Residue Substitutions at the Interface of a Nanobody and a Zinc Finger CGNR Domain-Containing Protein

On one helix of the target, a tryptophan presents its broad aromatic face to the binder, with an alanine and a serine beside it and greasy loops on either side. The target is a bacterial zinc finger CGNR domain-containing protein, and the binder is a nanobody of 121 residues. Structures and effects on binding alike were computed by a structure prediction model, and none was measured.

Target sequence: MLAMEPLFIGSHVAADFLNTTLTPRGEAIELIGDGASFVAWLVKAQLLDGEEAARLRRRFGVAALDGTAAEARKLRRWAGDWLGRWRESPRASYEAELRRLNELLGRASSFRELSVTKDGPRLVERMTIGEPGDLLGLVALEIAKLVAQEEPALLKRCAGAECTLWFLDRTKAHRRVFCSASACGNRAKVAAFRERQRG

Starting nanobody: QVQLVETGGGLVQPGGSLRLSCAASGFTSSVLAMGWARQVPGKGLEWVSYITSYGSIYYQDSVKGRFTISRDNAKSTVYLQMNSLKPEDTAVYYCATLYYDTSEGRLKESWGQGTQVTVSS

The predicted pose of the binder on its target:
Amino acid sequence: MLAMEPLFIGSHVAADFLNTTLTPRGEAIELIGDGASFVAWLVKAQLLDGEEAARLRRRFGVAALDGTAAEARKLRRWAGDWLGRWRESPRASYEAELRRLNELLGRASSFRELSVTKDGPRLVERMTIGEPGDLLGLVALEIAKLVAQEEPALLKRCAGAECTLWFLDRTKAHRRVFCSASACGNRAKVAAFRERQRG
Amino acid sequence: QVQLVETGGGLVQPGGSLRLSCAASGFTSSVLAMGWARQVPGKGLEWVSYITSYGSIYYQDSVKGRFTISRDNAKSTVYLQMNSLKPEDTAVYYCATLYYDTSEGRLKESWGQGTQVTVSS
Repeated sequence: MLAMEPLFIGSHVAADFLNTTLTPRGEAIELIGDGASFVAWLVKAQLLDGEEAARLRRRFGVAALDGTAAEARKLRRWAGDWLGRWRESPRASYEAELRRLNELLGRASSFRELSVTKDGPRLVERMTIGEPGDLLGLVALEIAKLVAQEEPALLKRCAGAECTLWFLDRTKAHRRVFCSASACGNRAKVAAFRERQRG
Repeated sequence: QVQLVETGGGLVQPGGSLRLSCAASGFTSSVLAMGWARQVPGKGLEWVSYITSYGSIYYQDSVKGRFTISRDNAKSTVYLQMNSLKPEDTAVYYCATLYYDTSEGRLKESWGQGTQVTVSS
């Protein structure tokens, strides 16, 4: 039986968003190619609950959500370029990038809601989704959290050959260089050994 | 270890139709995309169509509207319905998967043996 499963190995939702396109041989594989797949990603990322997703699909329709997914892919490309520069040169000026992100953050409203959980009432903040473009605010917030709350040096690309995955290094020593420390690390050690044997 | 077996290629006249099938066997893993690539003579491999783990479907512009990809999860089979075939569709067609190999901790591709499609008068 063939099972197809989503990939969430970035240890931060913004990294998982960057990982929705993969280029293992230089030709891109697009994982969020339409509105339905983008909404499905938001649900799997826990940025949107399934009941709300179903309502939004009915309310906005296929064409509008396809347009939003196209904008999400543009945002992903822009964010990947920016975060790549940011992690290498965190002290550079990024005024234009911050302005663009703030425009996305400012599009959607939020409200507070008291929800009952198994541990009692919880006060949560929810984003109001009034139009399709507001969905981009959910992702923009995660990018903003990454930039505001995490150390740039901990945002990494896997060092493994042919691996394009992003991740946030949450290890104690901050020395993770591969998306899977056990397997990718072993491949790098074997490759380095082979290079030394070749001279 | 995923194994992929293609069937359904052959010789067809321009405007004709073929249906390719790809049976997957082996253990399940984090399969991110599955579909069809082709080797056009004198060119490299190119993706023709694929289905992703989020349900999105890709078609190369040159086949959009003529080809339809589908899958039967119960039979672990992916299909490519090719209509309105043109001579430029002549190629070896490969079933392929993109997956995350947890034992190696990296993205990998698996490929079938290929099936020849020839569109000629």

Numbering runs sequentially along each chain and does not follow an antibody scheme. The tryptophan is target Trp41. In the starting model, binder Tyr54 in CDR2 lay against it. Nearby, binder Tyr50 packed on target Ile29 and hydrogen-bonded to the backbone of target Glu30. In CDR3, binder Leu98, Tyr100 and Leu107 met a greasy surface that included target Leu7, Leu22 and Leu165, while binder Glu109 formed a salt bridge with target Arg25. Each trial below was built on the working design, meaning the best design up to that point.

Trial 1 was Y54I. Binder Tyr54 packed on target Pro6, Leu31, Ser37, Ala40 and Trp41. The model suggested that Y54I left affinity for the target lower than before, so tyrosine stayed. Ile54 kept all five neighbors, so the contact list does not explain the loss. One possible reason is that isoleucine has no aromatic ring to set against Trp41.

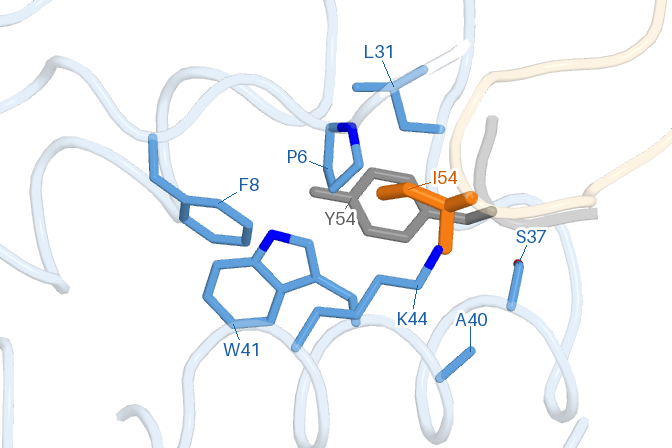
Close-up of Y54I, with the old side chain in gray, the new one in orange and target residues, among them Pro6, Leu31 and Trp41, in blue. These views use one predicted model apiece and draw its polar contacts as dashes; a bond that most other predictions lack is treated as absent in the text.

Trial 2 was L32H+S56V. Binder Leu32, in CDR1, packed on target Leu7, and binder Ser56, in CDR2, hydrogen-bonded to the backbone of target Leu31 and packed on target Gly33. The predicted affinity of the L32H+S56V variant, set against the working design, came out far behind, and neither change was kept. The model could not place the variant with confidence, so its contacts cannot be read. Histidine is more polar than leucine, and valine cannot make serine's side-chain hydrogen bond; either change may have contributed.

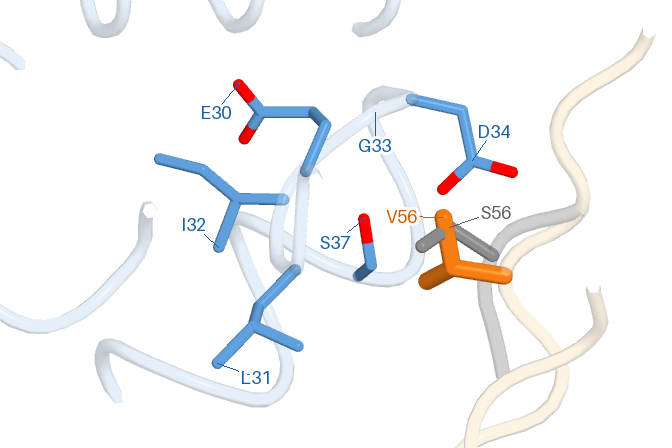
Close-up of S56V, laid onto the earlier design's pose, with target residues Glu30, Leu31, Gly33 and Ser37.

Trial 3 was L32G, which tested the same CDR1 position alone. Leu32 still packed on target Leu7. Given L32G, the binder was expected to bind the target much worse, and leucine was retained. Again no reliable pose emerged. Glycine has no side chain to cover Leu7, which probably matters here.

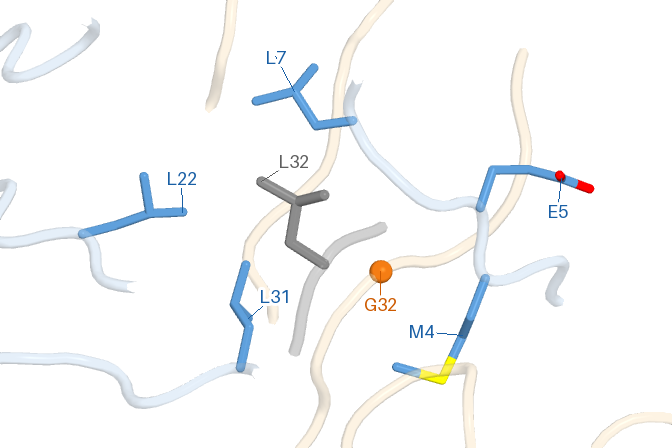
Close-up of L32G, laid onto the earlier design's pose, with target residues Leu7, Leu22 and Leu31.

Trial 4 was L107Y. Binder Leu107, in CDR3, packed on target Leu22 and Leu165. The model suggested that L107Y left affinity for the target lower than before, and the substitution was dropped. The pose was uncertain. Perhaps the larger ring, with its polar hydroxyl, suited this greasy pair less well than leucine did.

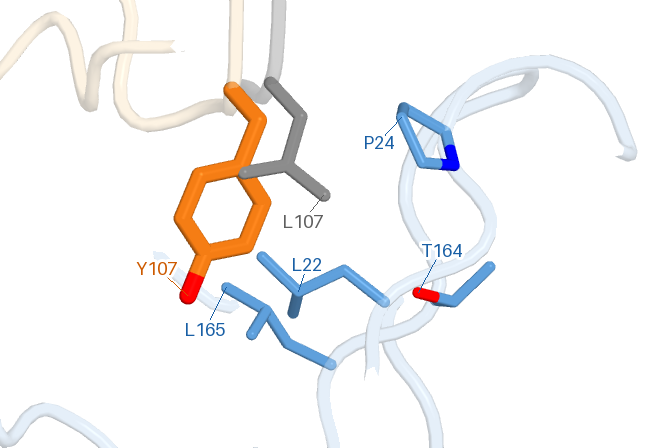
Close-up of L107Y, with target residues Leu22, Pro24 and Leu165.

Trial 5 was S29Y+Y50R. Binder Ser29, in CDR1, only grazed target Ala3, whereas Tyr50 packed on target Ile29 and hydrogen-bonded to the backbone of Glu30. The predicted affinity of the S29Y+Y50R variant, set against the working design, came out far behind, so both original residues stayed. No trustworthy contacts were available for the new pair. Arginine puts a charge where an aromatic ring had met Ile29, a plausible cost, though the effect of S29Y was not separated.

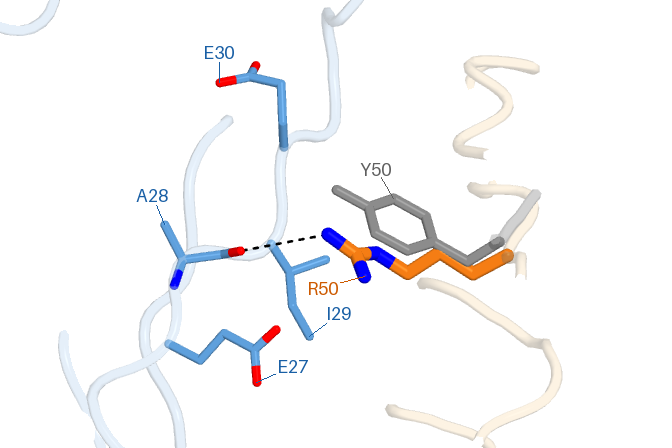
Close-up of Y50R, with target residues Glu27, Ile29 and Glu30.

Trial 6 was Y54W+L107Y. Tyr54 still covered target Pro6, Leu31, Ser37, Ala40 and Trp41, and Leu107 still packed on Leu22 and Leu165. Given Y54W+L107Y, the binder was expected to bind the target much worse, and the pair was rejected. The complex was not confidently placed. L107Y had already been unfavorable alone, so the share owed to tryptophan's extra bulk is unknown.

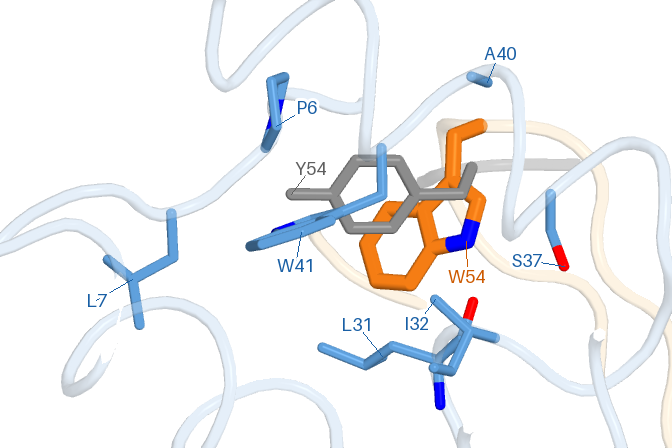
Close-up of Y54W, laid onto the earlier design's pose, with target residues Pro6, Leu31, Ala40 and Trp41.

Trial 7 was T52F+L98I. Binder Thr52, in CDR2, packed on target Leu31, and binder Leu98 packed on target Leu22, Pro24 and Ile29. The model suggested that T52F+L98I left affinity for the target far lower than before, and neither change was adopted. With no dependable pose, the cause stays open; phenylalanine is much bulkier than threonine and may have been hard to fit.

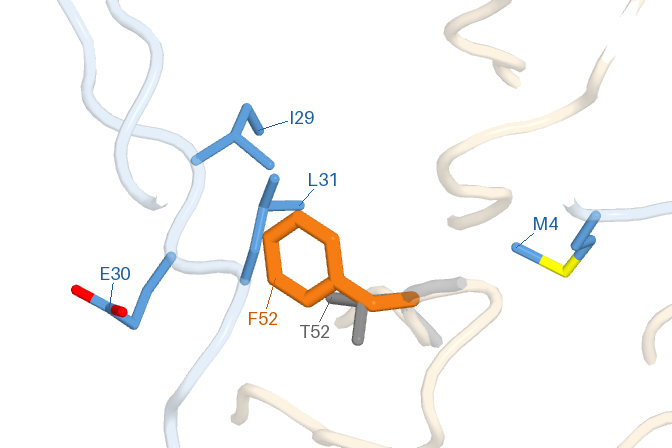
Close-up of T52F, laid onto the earlier design's pose, with target residues Met4, Ile29 and Leu31.

Trial 8 was T52V+L98S, at the same two positions and with the same starting contacts. The predicted affinity of the T52V+L98S variant, set against the working design, came out far behind, and threonine and leucine remained. The model was again unsure of the pose. Valine is close to threonine in size, while serine gives up most of leucine's greasy surface, so L98S is the likelier source of harm, though this was not tested alone.

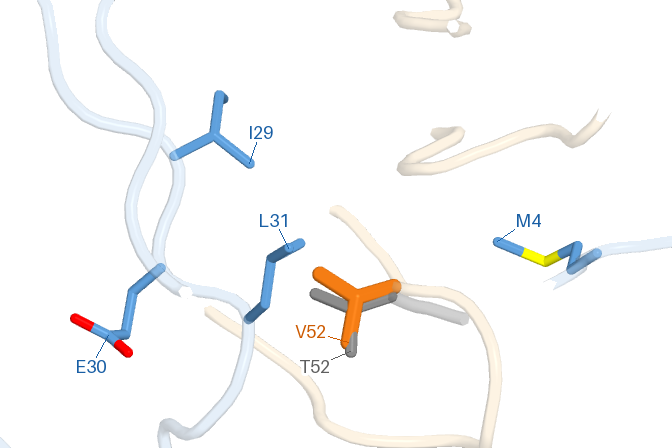
Close-up of T52V, laid onto the earlier design's pose, with target residues Met4, Ile29 and Leu31.

Trial 9 was S30I+L107M. Binder Ser30, in CDR1, touched target Glu5 only lightly, and Leu107 packed on Leu22 and Leu165. Given S30I+L107M, the binder was expected to bind the target worse, and the working design was unchanged. The new contacts could not be assigned. Isoleucine offers nothing polar to the acidic Glu5, but the contributions of the two substitutions cannot be divided.

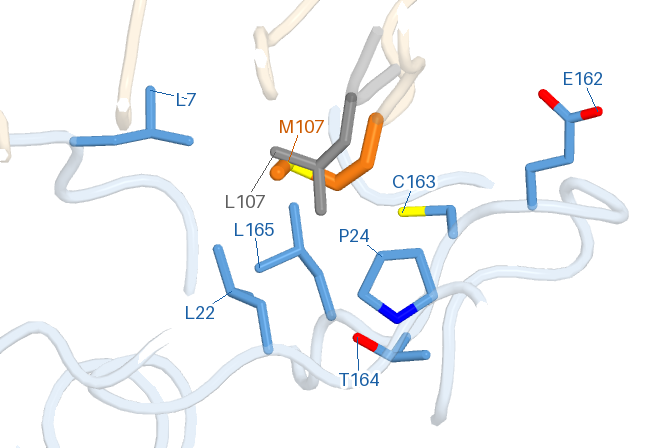
Close-up of L107M, with target residues Leu7, Leu22 and Leu165.

Trial 10 was L32I+E109D. Leu32 packed on target Leu7, and Glu109 packed on target Arg25 while forming a salt bridge with it. The model suggested that L32I+E109D left affinity for the target higher than before, and both substitutions were carried forward. Ile32 packed on target Leu7, Leu22 and Leu31, and Asp109 kept the salt bridge. Binder Ser53 also gained a hydrogen bond to the backbone of target Glu5, while binder Trp47 lost its backbone hydrogen bond to Glu27. The wider greasy contact of Ile32 may have helped, but the two changes were never separated.

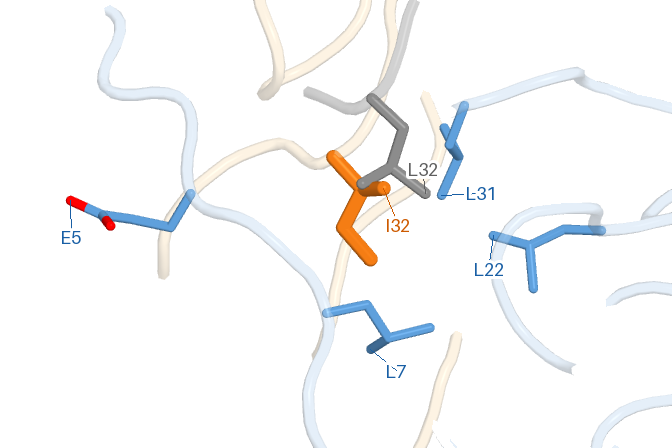
Close-up of L32I, with target residues Leu7, Leu22 and Leu31.

Trial 11 was A33S+L107H. In the new working design, binder Ala33 packed on target Ile29, and Leu107 on Leu22 and Leu165. The predicted affinity of the A33S+L107H variant, set against the working design, came out far behind, and neither change was kept. The pose was not reliable. Both substitutions bring polarity to greasy contacts, which may explain the result jointly.

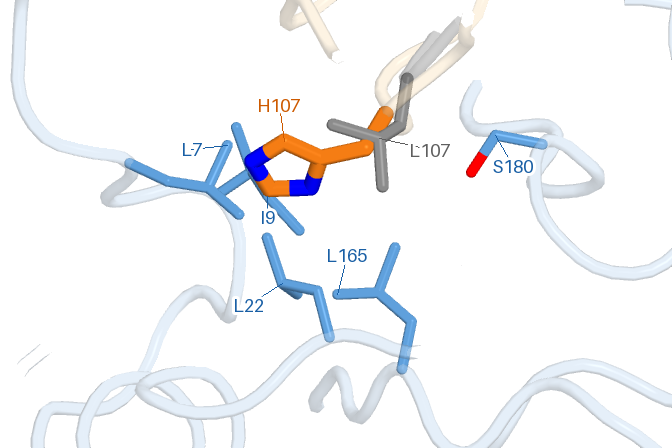
Close-up of L107H, laid onto the earlier design's pose, with target residues Leu7, Leu22 and Leu165.

Trial 12 was Y100D. Binder Tyr100, in CDR3, packed on target Leu7 and Ile9. Given Y100D, the binder was expected to bind the target much worse, and tyrosine stayed. No firm pose was obtained. A negative charge facing two greasy residues, in place of an aromatic ring, is a probable reason.

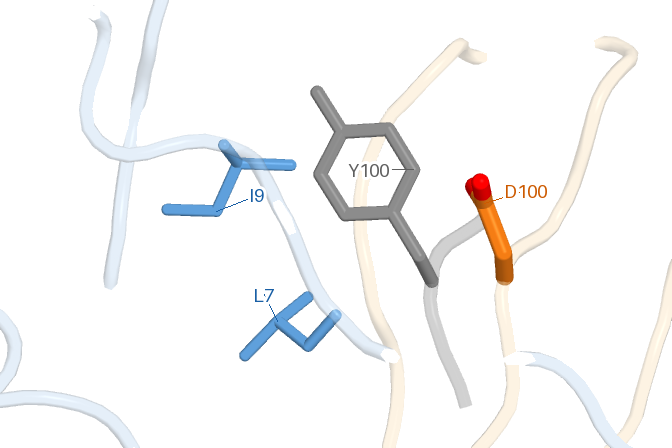
Close-up of Y100D, laid onto the earlier design's pose, with target residues Leu7 and Ile9.

Trial 13 was Y50S+G105S. Tyr50 held target Ile29 and the backbone of Glu30, while binder Gly105, in CDR3, had no steady contact. The model suggested that Y50S+G105S left affinity for the target far lower than before, so both were discarded. The variant's contacts were too uncertain to interpret. Serine is too small to replace tyrosine's packing surface, which makes Y50S the likelier cause, though not a proven one.

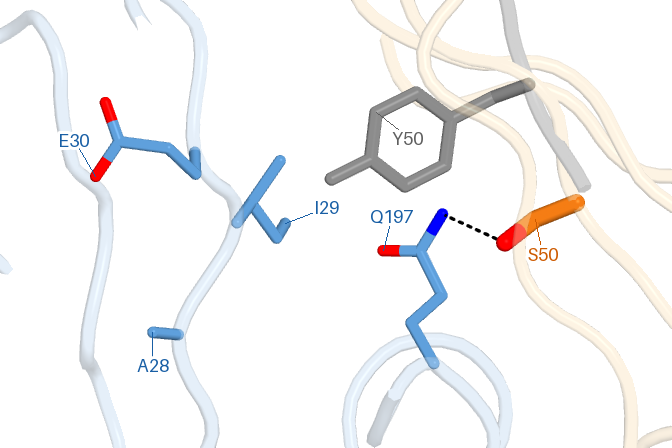
Close-up of Y50S, with target residues Ala28, Ile29 and Glu30.

Trial 14 was S56N+Y100V. Ser56 now only brushed target residues such as Leu31 and Gly33, and Tyr100 packed on Leu7 and Ile9. The predicted affinity of the S56N+Y100V variant, set against the working design, came out behind, and the pair was set aside. Asn56 gained a hydrogen bond to the backbone of target Glu30 and packed on Gly33, but Val100 met Leu7 and Ile9 only lightly. Valine's smaller surface may have outweighed the gain at position 56.

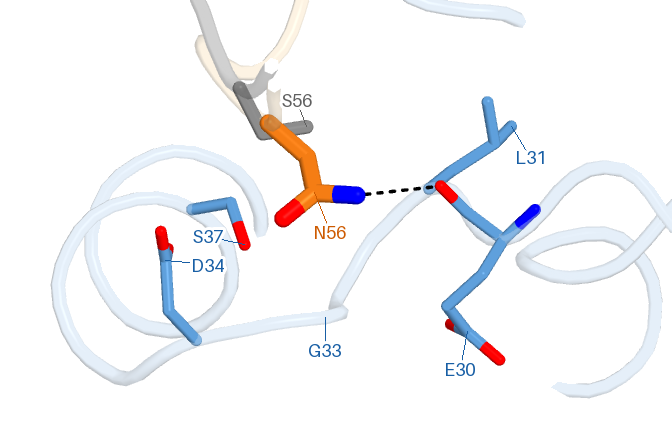
Close-up of S56N, with target residues Glu30, Leu31, Gly33 and Ser37.

Trial 15 was Y54F. In the working design, Tyr54 packed on target Pro6, Leu31, Ser37 and Trp41. Given Y54F, the binder was expected to bind the target better, and phenylalanine was carried forward. Phe54 kept those neighbors and added target Phe8, Ala40 and Lys44, although Ser53 lost its hydrogen bond to the backbone of Glu5. Phenylalanine keeps the aromatic ring and sheds the polar hydroxyl, which probably suits this mostly greasy pocket.

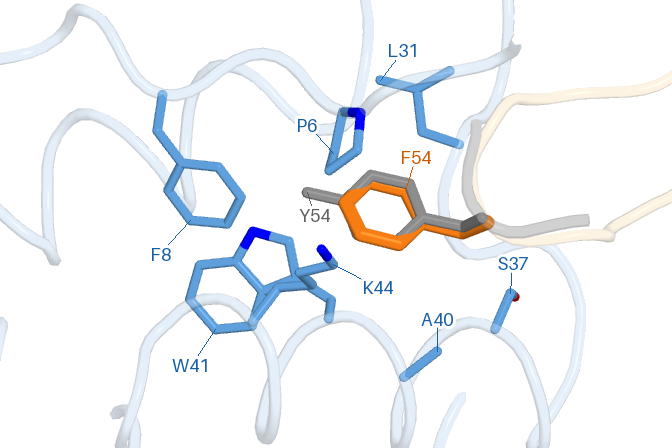
Close-up of Y54F, with target residues Pro6, Phe8, Trp41 and Lys44.

Trial 16 was S30G+G105E. Ser30 packed on target Glu5, and the backbone of Gly105 hydrogen-bonded to target Ser180. The model suggested that S30G+G105E left affinity for the target higher than before, and both substitutions joined the working design. Yet Gly30 touched Ala3 and Glu5 only lightly, and Glu105 made only slight contact with Cys179, Ser180 and Ala181. The contacts do not explain the gain, nor show which substitution produced it.

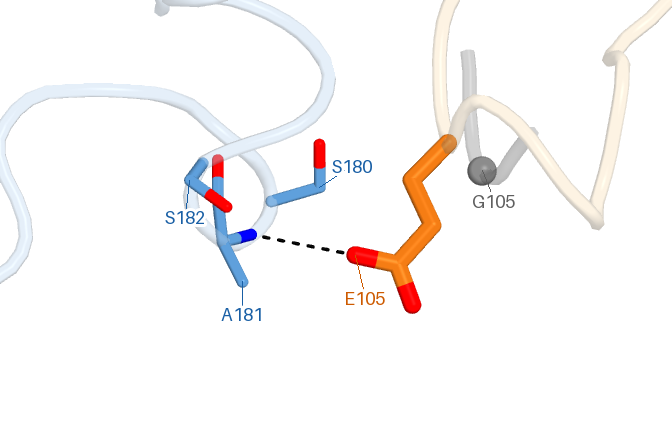
Close-up of G105E, with target residues Ser180, Ala181 and Ser182.

Trial 17 was Y50W+L107I. Tyr50 packed on Ile29 and hydrogen-bonded to the backbone of Glu30, and Leu107 packed on Leu22 and Leu165. The predicted affinity of the Y50W+L107I variant, set against the working design, came out far behind, and both changes were refused. The binder shifted on the target. Trp50 kept Ile29 but lost the hydrogen bond, and Ile107 kept only Leu165. The lost hydrogen bond is one likely cost, but the effects cannot be separated.

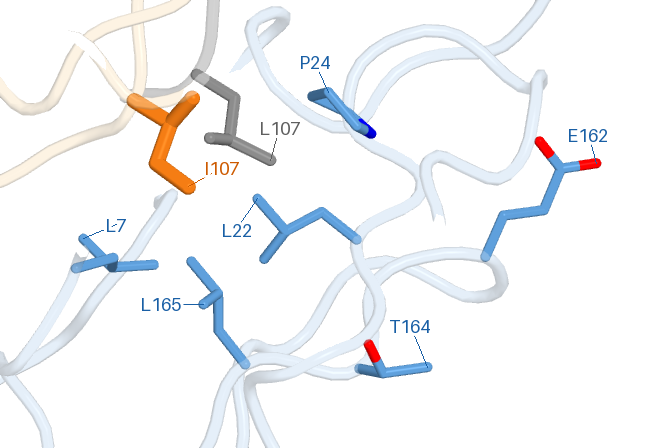
Close-up of L107I, with target residues Leu22, Pro24 and Leu165.

Trial 18 was Y50L+R106S. Tyr50 made its usual two contacts, while binder Arg106, in CDR3, had no steady one. Given Y50L+R106S, the binder was expected to bind the target much worse, and neither change was accepted. Leu50 still packed on Ile29 but, having no polar group, could not hydrogen-bond to Glu30. Ser106 gained packing on target Cys179 and Ala183, which evidently did not compensate.

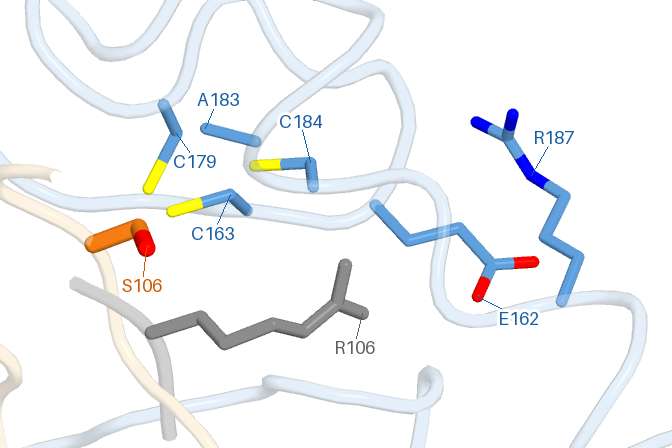
Close-up of R106S, with target residues Cys179, Ala183 and Arg187.

The best design overall was therefore the one reached in trial 16, which carries S30G, L32I, Y54F, G105E and E109D. Its predicted affinity was far higher than that of the starting nanobody, and its modelled interface was confident.

Best design: QVQLVETGGGLVQPGGSLRLSCAASGFTSGVIAMGWARQVPGKGLEWVSYITSFGSIYYQDSVKGRFTISRDNAKSTVYLQMNSLKPEDTAVYYCATLYYDTSEERLKDSWGQGTQVTVSS

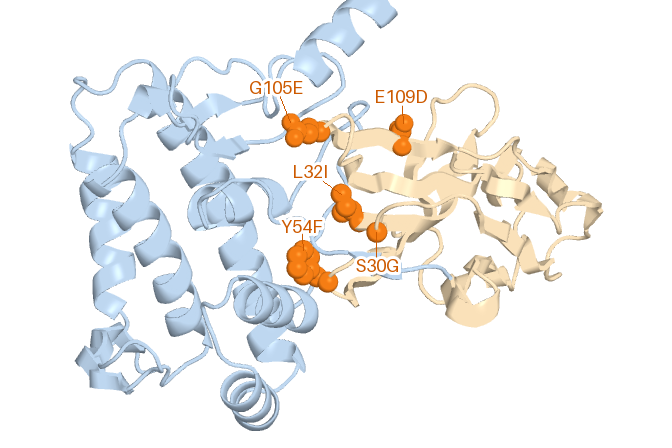
The whole final complex, with the target in pale blue, the binder in pale orange and the side chains that differ from the start as orange spheres.

Taken together, the predictions favor a binder that sets an aromatic, mostly nonpolar side chain at position 54 against target Trp41 and its neighbors. Phenylalanine was preferred to tyrosine, and tyrosine to isoleucine; tryptophan was tried only alongside an unfavorable partner. Position 50 appears to need tyrosine, which combines packing on Ile29 with a hydrogen bond to the backbone of Glu30. Arginine, serine, tryptophan and leucine all accompanied large predicted losses, though always with a second substitution. Position 32 wants a greasy side chain: glycine alone was costly, and isoleucine was favorable together with E109D. Leucine is the safest choice at 107, where tyrosine alone was worse and no other replacement appeared in a successful pair. Position 100 favors tyrosine over a charged aspartate, and probably over valine. Leucine at 98 and threonine at 52 are best left alone, although they were only ever changed together. An acid at 109 can pair with target Arg25, and aspartate is enough to keep that salt bridge. Glycine at 30 and glutamate at 105 were favorable as a pair, for reasons the contacts do not reveal. What to avoid, above all, is placing charge or lost bulk against the greasy surface formed by target Leu7, Ile9, Leu22, Ile29 and Leu165.